The target, a STAS domain-containing protein from Pseudomonadota: MVYGFLNAFWRHSRQFRTPPGVRSSMATPPIQSVALPRIVDLDALDALREALLDALHAGPVEISAAAVERMSTNGLFMLLSAAETARRAGSELSIVKTSDAVRAAIARLGLAEAFAPLSRDR

The starting binder, a nanobody: EVQLVESGGGLVQPGGSLRLSCAASDYTFRSYVMGWYRQAPGKGREFVAAIFSDGTAFYADSVKGRFTISRDNSKNTVYLQMNSLRAEDTAVYYCAALDPSGEGPDYWGQGTQVTVSS

Predicted complex (target, then binder):
């Protein structure tokens, strides 16, 4: 279950890509808000994946991680995968709030540079 | 105990290529996220690339398009193909194994030196 999880985001990204020369960006879709749960462990990842995919289908995504007290390795990489899905689809994903737990997890995994472009106002 | 052994480092000119290997002593690593990190003199350790058991890969922006991570689970080995090398790629490169449910790297290799210099 867990180790096939990230392939869904890659497949989803390819489905959203607009070929060059074809654009339907006349109006900006509404921003979709996703709040991360307090514990982002393996049990939470399936529901979170579905929420992120639904949000990405509907428009640009803003993630609040303010409530997070524990962040797993797969949780962090799921956020990066969702950001790549948004990028490939010509959309945006940002993280507008974090917690000490999320910042510590990013630091422990050495992912500060990878997460920097996801900050609000980027 | 799990051991990671890197190899393939060396001296190369700018624009050159190197291929790093990381052999794991324990086949239970097939379920781990395998990663490469690097540490330049006087700097902290930074993320380079990671690859999941299903082959999904992630790259730091600074190496995207130039580096390719791959894994061969039958050999318990992870590779880093480094192309178009630059002086700023000079560092000790470390292999790491990360438990997907954990909160950080669990195991590190000894490191292999990559020097990019004309």
């Amino acid at each position: 279950m867990v180790y096939g999880f990230l392939n869904a985001f890659w497949r989803h990204s390819r489905q959203f890509r607009t070929p060059p020369g074809v654009r339907s960006s006349m109006a900006t879709p509404p921003i979709q808000s996703v709040a991360l749960p307090r514990i982002v462990d393996l049990d939470a990842l399936d529901a979170l994946r579905e929420a992120l995919l639904d949000a990405l289908h509907a428009g640009p995504v803003e993630i609040s991680a303010a409530a997070v007290e524990r962040m797993s390795t797969n949780g962090l990489f799921m956020l990066l995968s969702a950001a790549e899905t948004a990028r490939r689809a010509g959309s945006e994903l940002s993280i507008v709030k974090t917690s000490d737990a999320v910042r510590a997890a990013i630091a422990r995994l050495g992912l500060a540079e990878a997460f920097a472009p996801l900050s609000r106002d980027r | 105990e799990v051991q990671l052994v890197e190899s393939g480092g060396g001296l190369v000119q700018p624009g050159g290529s190197l291929r790093l290997s990381c052999a794991a002593s324990d086949y239970t690593f097939r379920s781990y996220v395998m990663g490469w990190y690097r540490q330049a003199p006087g700097k902290g350790r930074e993320f380079v690339a990671a690859i999941f058991s299903d082959g999904t890969a992630f790259y730091a922006d600074s190496v995207k398009g130039r580096f390719t991570i791959s894994r061969d689970n039958s050999k318990n080995t992870v590779y880093l193909q480094m192309n178009s090398l630059r002086a700023e790629d000079t560092a000790v490169y470390y292999c790491a194994a990360l438990d997907p449910s954990g909160e950080g790297p669990d195991y590190w290799g000894q490191g292999t030196q990559v020097t990019v210099s004309s």

The site on the target is mostly helical. It offers hydrophobic side chains (Leu42, Phe77, Leu80, Leu109, Leu111), polar Thr73 and Asn74, and charged residues including Arg70 and Arg108. The nanobody meets it with its CDR2 and CDR3 loops and part of its framework. Residues are numbered sequentially along each chain, not by an antibody scheme. All structures and effects here are a model's predictions, plausible but untested by experiment.

## Round 1: Ser53

Does changing Ser53 to Asp in CDR2 give the target a stronger partner? No, an equivalent one is predicted. Serine makes no steady contact and aspartate only grazes the target's Tyr3, so little seems at stake. The starting design remains the current lead.

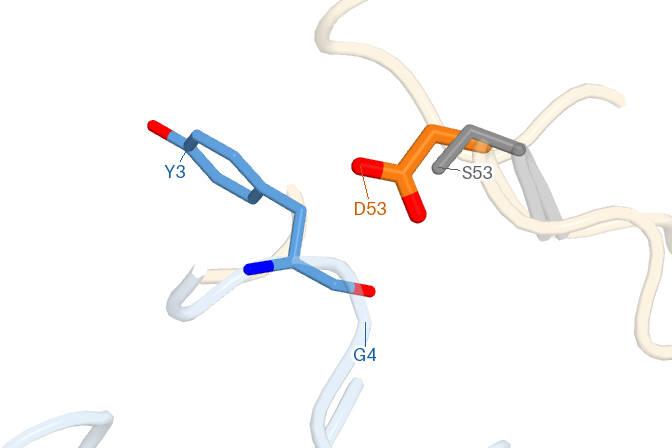
Ser53 to Asp near target Tyr3 and Gly4, with the old side chain gray, the new one orange and target residues blue. Here and below, any dashes link polar atoms that lie close in one sampled model; some don't hold up in repeat predictions, and the text doesn't count them.

## Round 2: Phe58

Is Phe58 to Gly in CDR2 an upgrade? No, a large predicted downgrade. The ring rests against the target's Leu6, Phe77, Leu80 and Ser81, and without it the binder cannot be placed reliably. Removing the whole side chain probably leaves this largely hydrophobic patch uncovered.

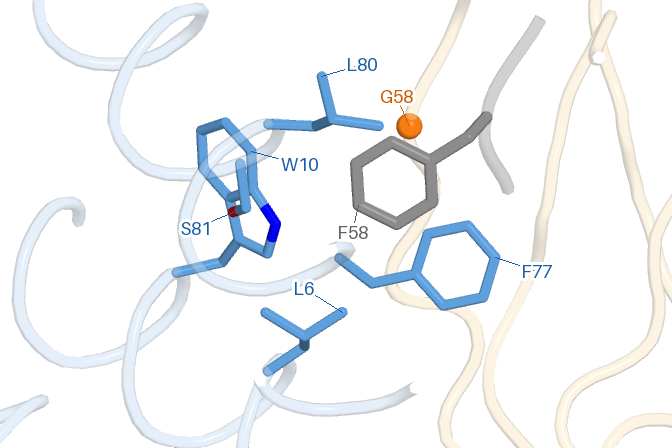
Phe58 to Gly, with target Leu6, Phe77, Leu80 and Ser81.

## Round 3: Asp54

Is Asp54 to Ser in CDR2 predicted to strengthen or weaken binding? To weaken it. Aspartate lies against the target's Tyr3 and Gly4, whereas the shorter serine just brushes Tyr3. Binder Phe52 also loses target Leu6, suggesting a poorer fit along the target's N-terminal stretch.

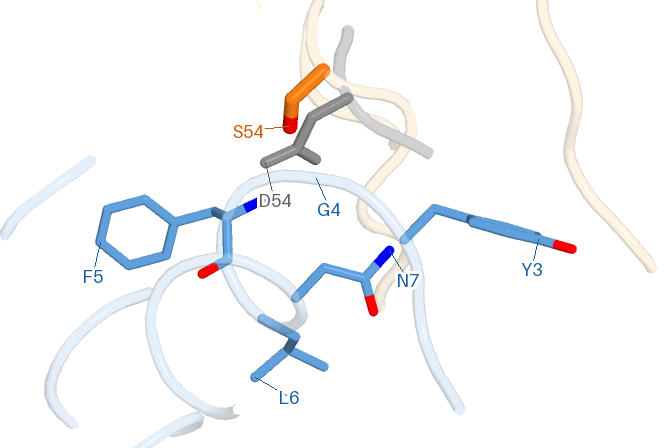
Asp54 to Ser, with target residues Tyr3 through Asn7.

## Round 4: Phe52 and Glu103

With Phe52 to Leu in CDR2 and Glu103 to Pro in CDR3, is the binder tighter or looser? Tighter, by prediction. Leucine keeps phenylalanine's contact with target Phe77 but gives up Leu6 and Asn74. Glutamate's salt bridges to target Arg70 and Arg108 give way to proline resting on target Ala105.

Proline may stiffen the loop enough to repay that loss, but neither substitution can be credited alone. Both enter the current lead.

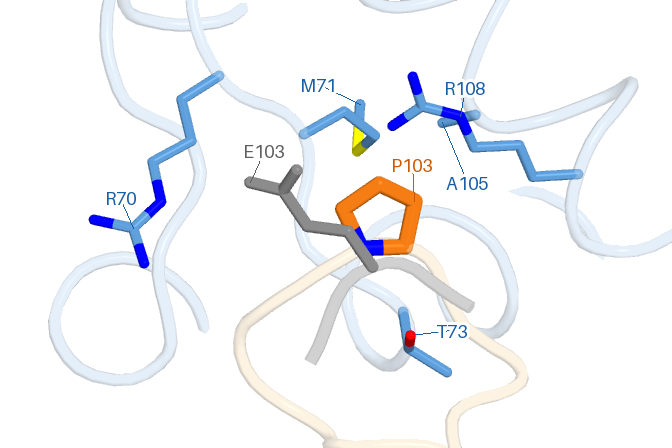
Glu103 to Pro, with target Arg70, Ala105 and Arg108.

## Round 5: Leu98

Would Leu98 to Asp in CDR3 make a stronger partner than the current lead? No, a far weaker one in the model. Leucine touches the target's Thr73 and Leu109. Aspartate gains a hydrogen bond to Thr73 but loses Leu109, and that bond probably cannot pay for burying a charge beside hydrophobic surface.

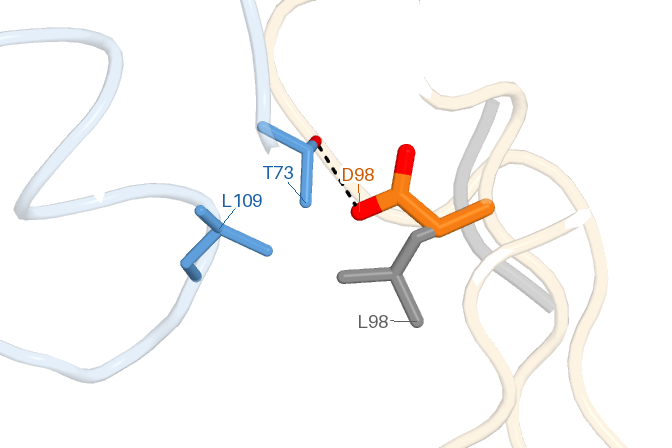
Leu98 to Asp, with target Thr73 and Leu109 and the old binder laid onto the new pose.

## Round 6: Ala50

Is Ala50 to Trp in CDR2 an upgrade? No, it is computed to be a severe downgrade. Alanine's methyl group sits against the target's Phe77, while the tryptophan variant finds no dependable pose. There is probably no room for so large a ring.

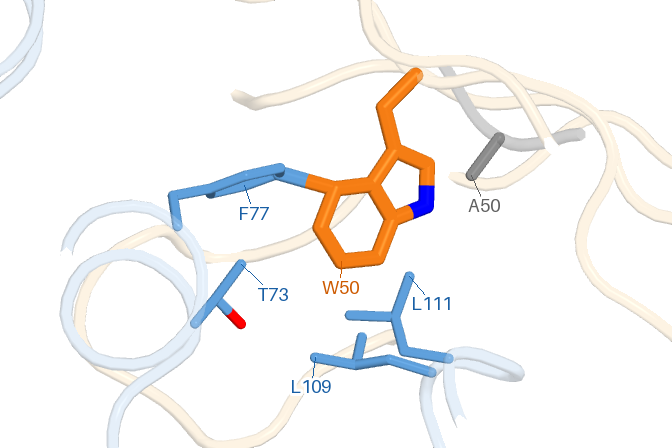
Ala50 to Trp, with target Phe77, Leu109 and Leu111.

## Round 7: Ala50 and Ser101

Does Ala50 to Trp, paired with Ser101 to His in CDR3, strengthen or weaken binding? It is predicted to weaken it greatly. Alanine and serine touch the target's Phe77 and Leu42 respectively, but the variant's placement is too uncertain to assign contacts. Tryptophan alone does comparable harm, so histidine's effect is unknown.

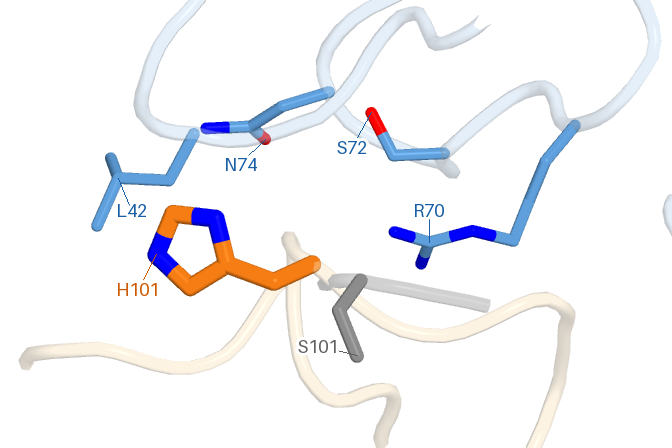
Ser101 to His, with target Leu42, Arg70, Ser72 and Asn74.

## Round 8: Ser101

Is the Ser101 to Asn variant tighter or looser than the current lead? Tighter, as modelled. Asparagine keeps serine's contact with the target's Leu42 and adds a hydrogen bond to that residue's backbone. Its longer amide side chain plausibly reaches a partner that serine's hydroxyl cannot. Asn101 joins the current lead.

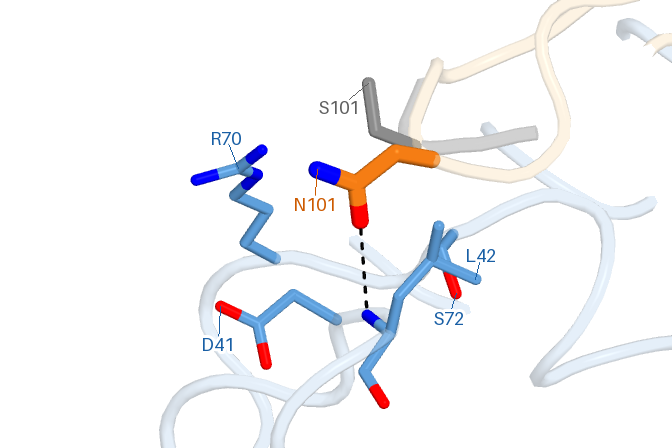
Ser101 to Asn, with target Asp41, Leu42, Arg70 and Ser72.

## Round 9: Phe58 and Leu98

Do Phe58 to Tyr and Leu98 to Glu give the target a stronger partner? No, a much weaker one is expected. The original residues cover target Phe77, Leu80, Ser81, Thr73 and Leu109, and the variant has no trustworthy pose. A charge at binder position 98 is again suspect, though tyrosine may share the blame.

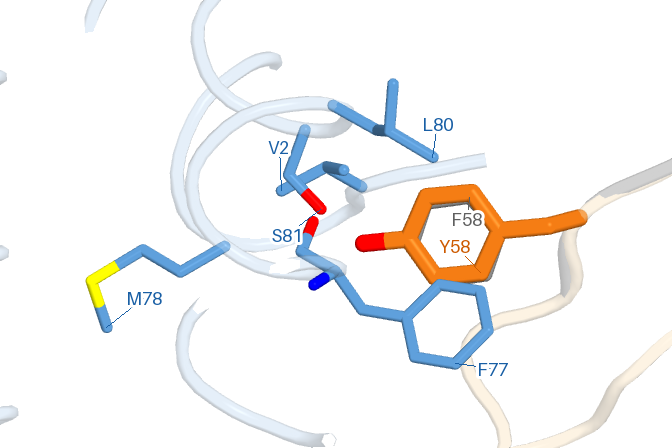
Phe58 to Tyr, with target Phe77, Leu80 and Ser81 and the variant laid onto the earlier design's pose.

## Round 10: Asp99

Is Asp99 to Leu in CDR3 an upgrade? No, a predicted downgrade. Aspartate's backbone forms a hydrogen bond with the target's Thr73, which leucine scarcely reaches. Binder Pro103 also loses a backbone hydrogen bond to target Arg108. The aspartate side chain may therefore help indirectly, by supporting the loop's shape.

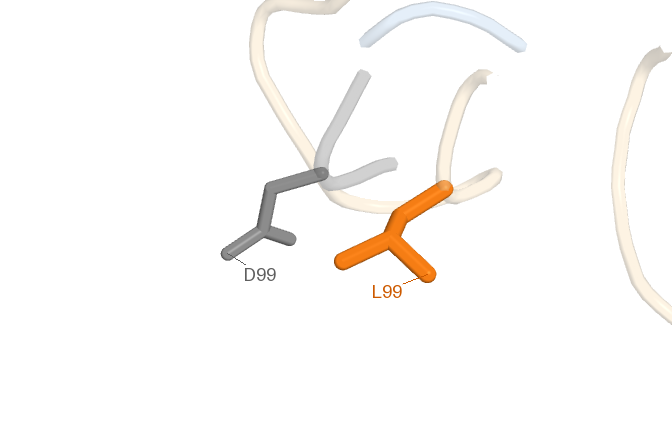
Asp99 to Leu, with no target residue close enough to draw.

## Round 11: Val33 and Leu52

Are Val33 to Ser in CDR1 and Leu52 to Val in CDR2 predicted to strengthen or weaken binding? To weaken it. Position 33 trades packing against target Thr73 for a hydrogen bond to Asn74 and contact with Phe77, while position 52 still touches Phe77. These contacts do not explain the decline.

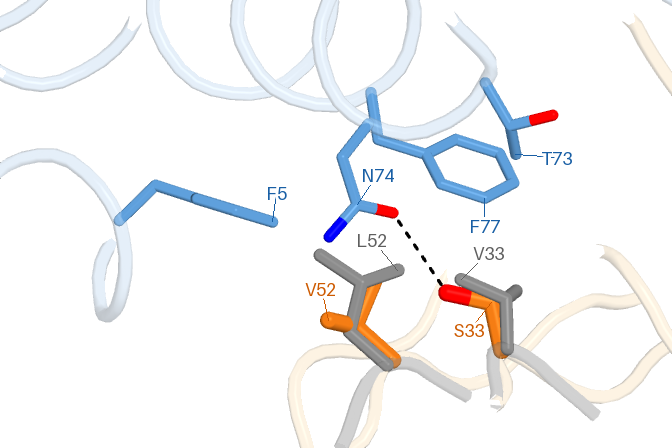
Val33 to Ser and Leu52 to Val, with target Thr73, Asn74 and Phe77.

## Round 12: Ala50 and Phe58

Do Ala50 to Met and Phe58 to Tyr make a tighter or a looser binder? Much looser, the model predicts. Both positions still touch the target's Phe77, but tyrosine loses target Ser81, and binder Asp99 loses its backbone bond to target Thr73. Added bulk may crowd the interface, though the two effects cannot be separated.

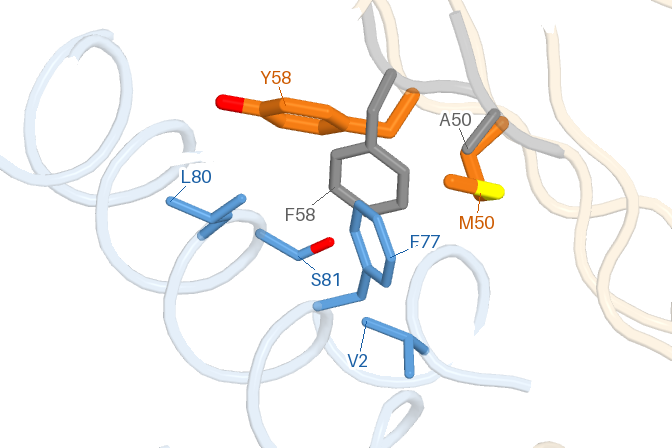
Ala50 to Met and Phe58 to Tyr, with target Phe77, Leu80 and Ser81.

## Round 13: Pro100

Does Pro100 to Val in CDR3 offer the target a stronger partner? No, a far weaker one by prediction. Proline nestles against the target's Leu42 and Asn74 and makes backbone-to-backbone hydrogen bonds with Thr73 and Asn74. Valine loses Asn74 altogether, and binder Gly102 stops bonding to Thr73, suggesting a disturbance that spreads along the loop.

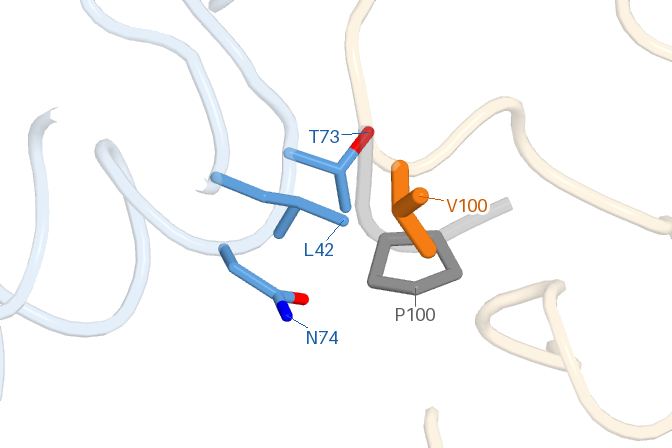
Pro100 to Val, with target Leu42, Thr73 and Asn74.

## Round 14: Asp99 and Pro100

Is Asp99 to Leu with Pro100 to Ile an upgrade? No, a steep downgrade in the model. Position 99 keeps its backbone bond to target Thr73 this time. Isoleucine touches target Leu42 and Asn74 as proline does, but lacks proline's backbone hydrogen bonds. Packing alone seems insufficient, although either substitution may contribute.

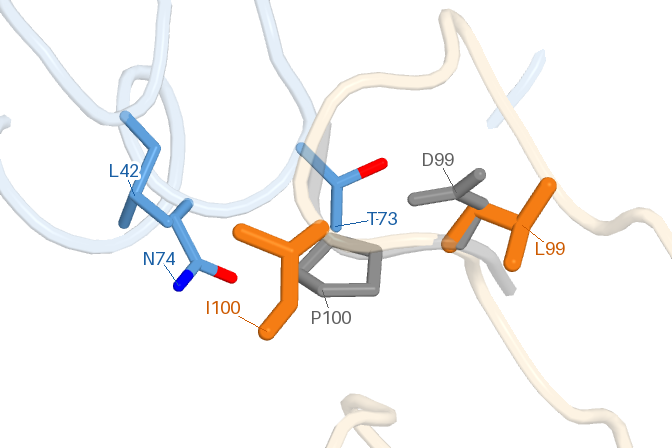
Asp99 to Leu and Pro100 to Ile, with target Leu42, Thr73 and Asn74.

## Round 15: Gly55

Does Gly55 to Leu in CDR2 strengthen or weaken binding? Neither; predicted binding stays about the same. Glycine only skims the target's Tyr3, and leucine finds no lasting contact. Binder Asp54 gains a hydrogen bond to the backbone of target Leu6 without evident benefit, so the current lead stands.

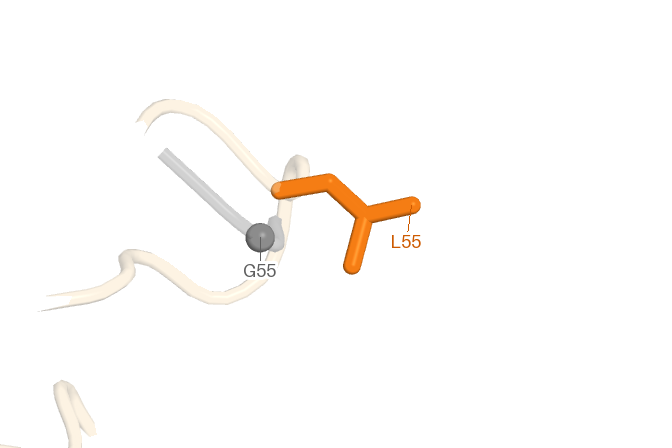
Gly55 to Leu, with no target residue near enough to show.

## Round 16: Pro100

Is the Pro100 to Asn variant tighter or looser than the current lead? Far looser, as computed. Asparagine retains contact with the target's Leu42 but loses the packing against Asn74 and the backbone bonds to Thr73 and Asn74. Without proline's ring, the loop may be less ready to pair with them.

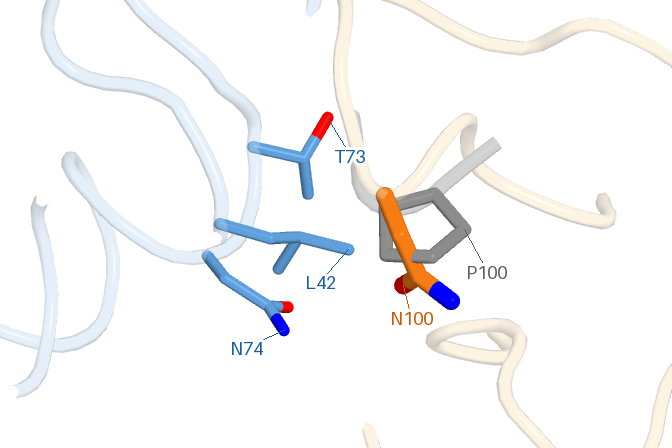
Pro100 to Asn, with target Leu42, Thr73 and Asn74.

## Round 17: Pro100

Could Pro100 to Arg make a stronger partner? No, a much weaker one is predicted. Arginine keeps the contact with target Leu42 and the backbone bonds to Thr73 and Asn74, though it no longer packs against Asn74. The contacts hardly explain so large a drop, which hints that proline's rigidity itself matters.

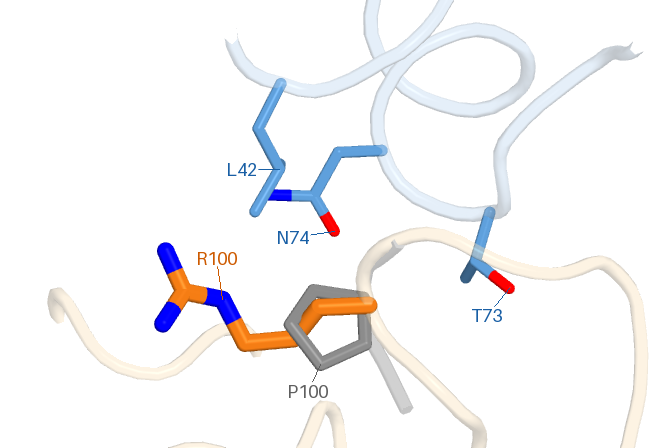
Pro100 to Arg, with target Leu42, Thr73 and Asn74.

## Round 18: Phe58

Is Phe58 to Val an upgrade? Yes, a predicted upgrade. Like phenylalanine, valine touches the target's Phe77, Leu80 and Ser81. The pose shifts, bringing binder Val33 and Phe47 onto target Phe77 at the cost of some contacts elsewhere, including in CDR3. A compact hydrophobic side chain may let its neighbours close in while still covering the patch, as glycine cannot. Val58 joins the current lead.

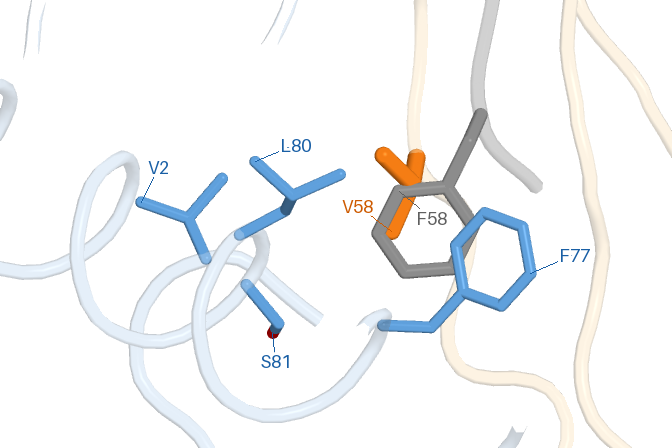
Phe58 to Val, with target Phe77, Leu80 and Ser81.

## The resulting design

The best design overall carries Phe52 to Leu, Phe58 to Val, Ser101 to Asn and Glu103 to Pro. It is predicted to bind far better than the starting nanobody, and its interface is modelled with confidence.

Its sequence: EVQLVESGGGLVQPGGSLRLSCAASDYTFRSYVMGWYRQAPGKGREFVAAILSDGTAVYADSVKGRFTISRDNSKNTVYLQMNSLRAEDTAVYYCAALDPNGPGPDYWGQGTQVTVSS

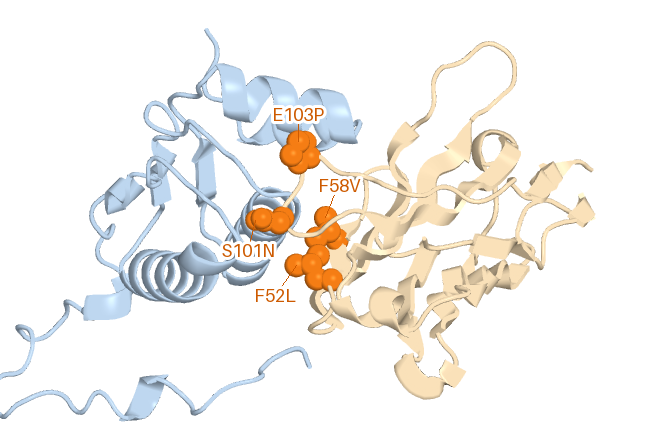
The whole final complex, with the target pale blue, the binder pale orange and the side chains that differ from the start as orange spheres.

## What does this target want?

The predictions favor modestly sized hydrophobic side chains around the target's Phe77: alanine at binder position 50, valine at 58 and leucine at 98. Binder Val33, Phe47 and Leu52 complete that cluster, while framework Tyr37 hydrogen-bonds to the backbone of target Leu109.

In CDR3, they favor a loop shaped to pair with the backbone of target Thr73 and Asn74. That means proline at 100, aspartate at 99 and, at 101, an asparagine that reaches the backbone of target Leu42. Proline at 103 is favored together with Leu52, even though the original salt bridges are lost.

They disfavor bulk at binder position 50, a negative charge at 98, removal of the side chain at 58 and every replacement tried for Pro100. They also prefer Asp54, which forms a salt bridge with target Arg49 in the final model, to serine. The substitutions tried at 53 and 55, on the fringe of the interface, make little predicted difference.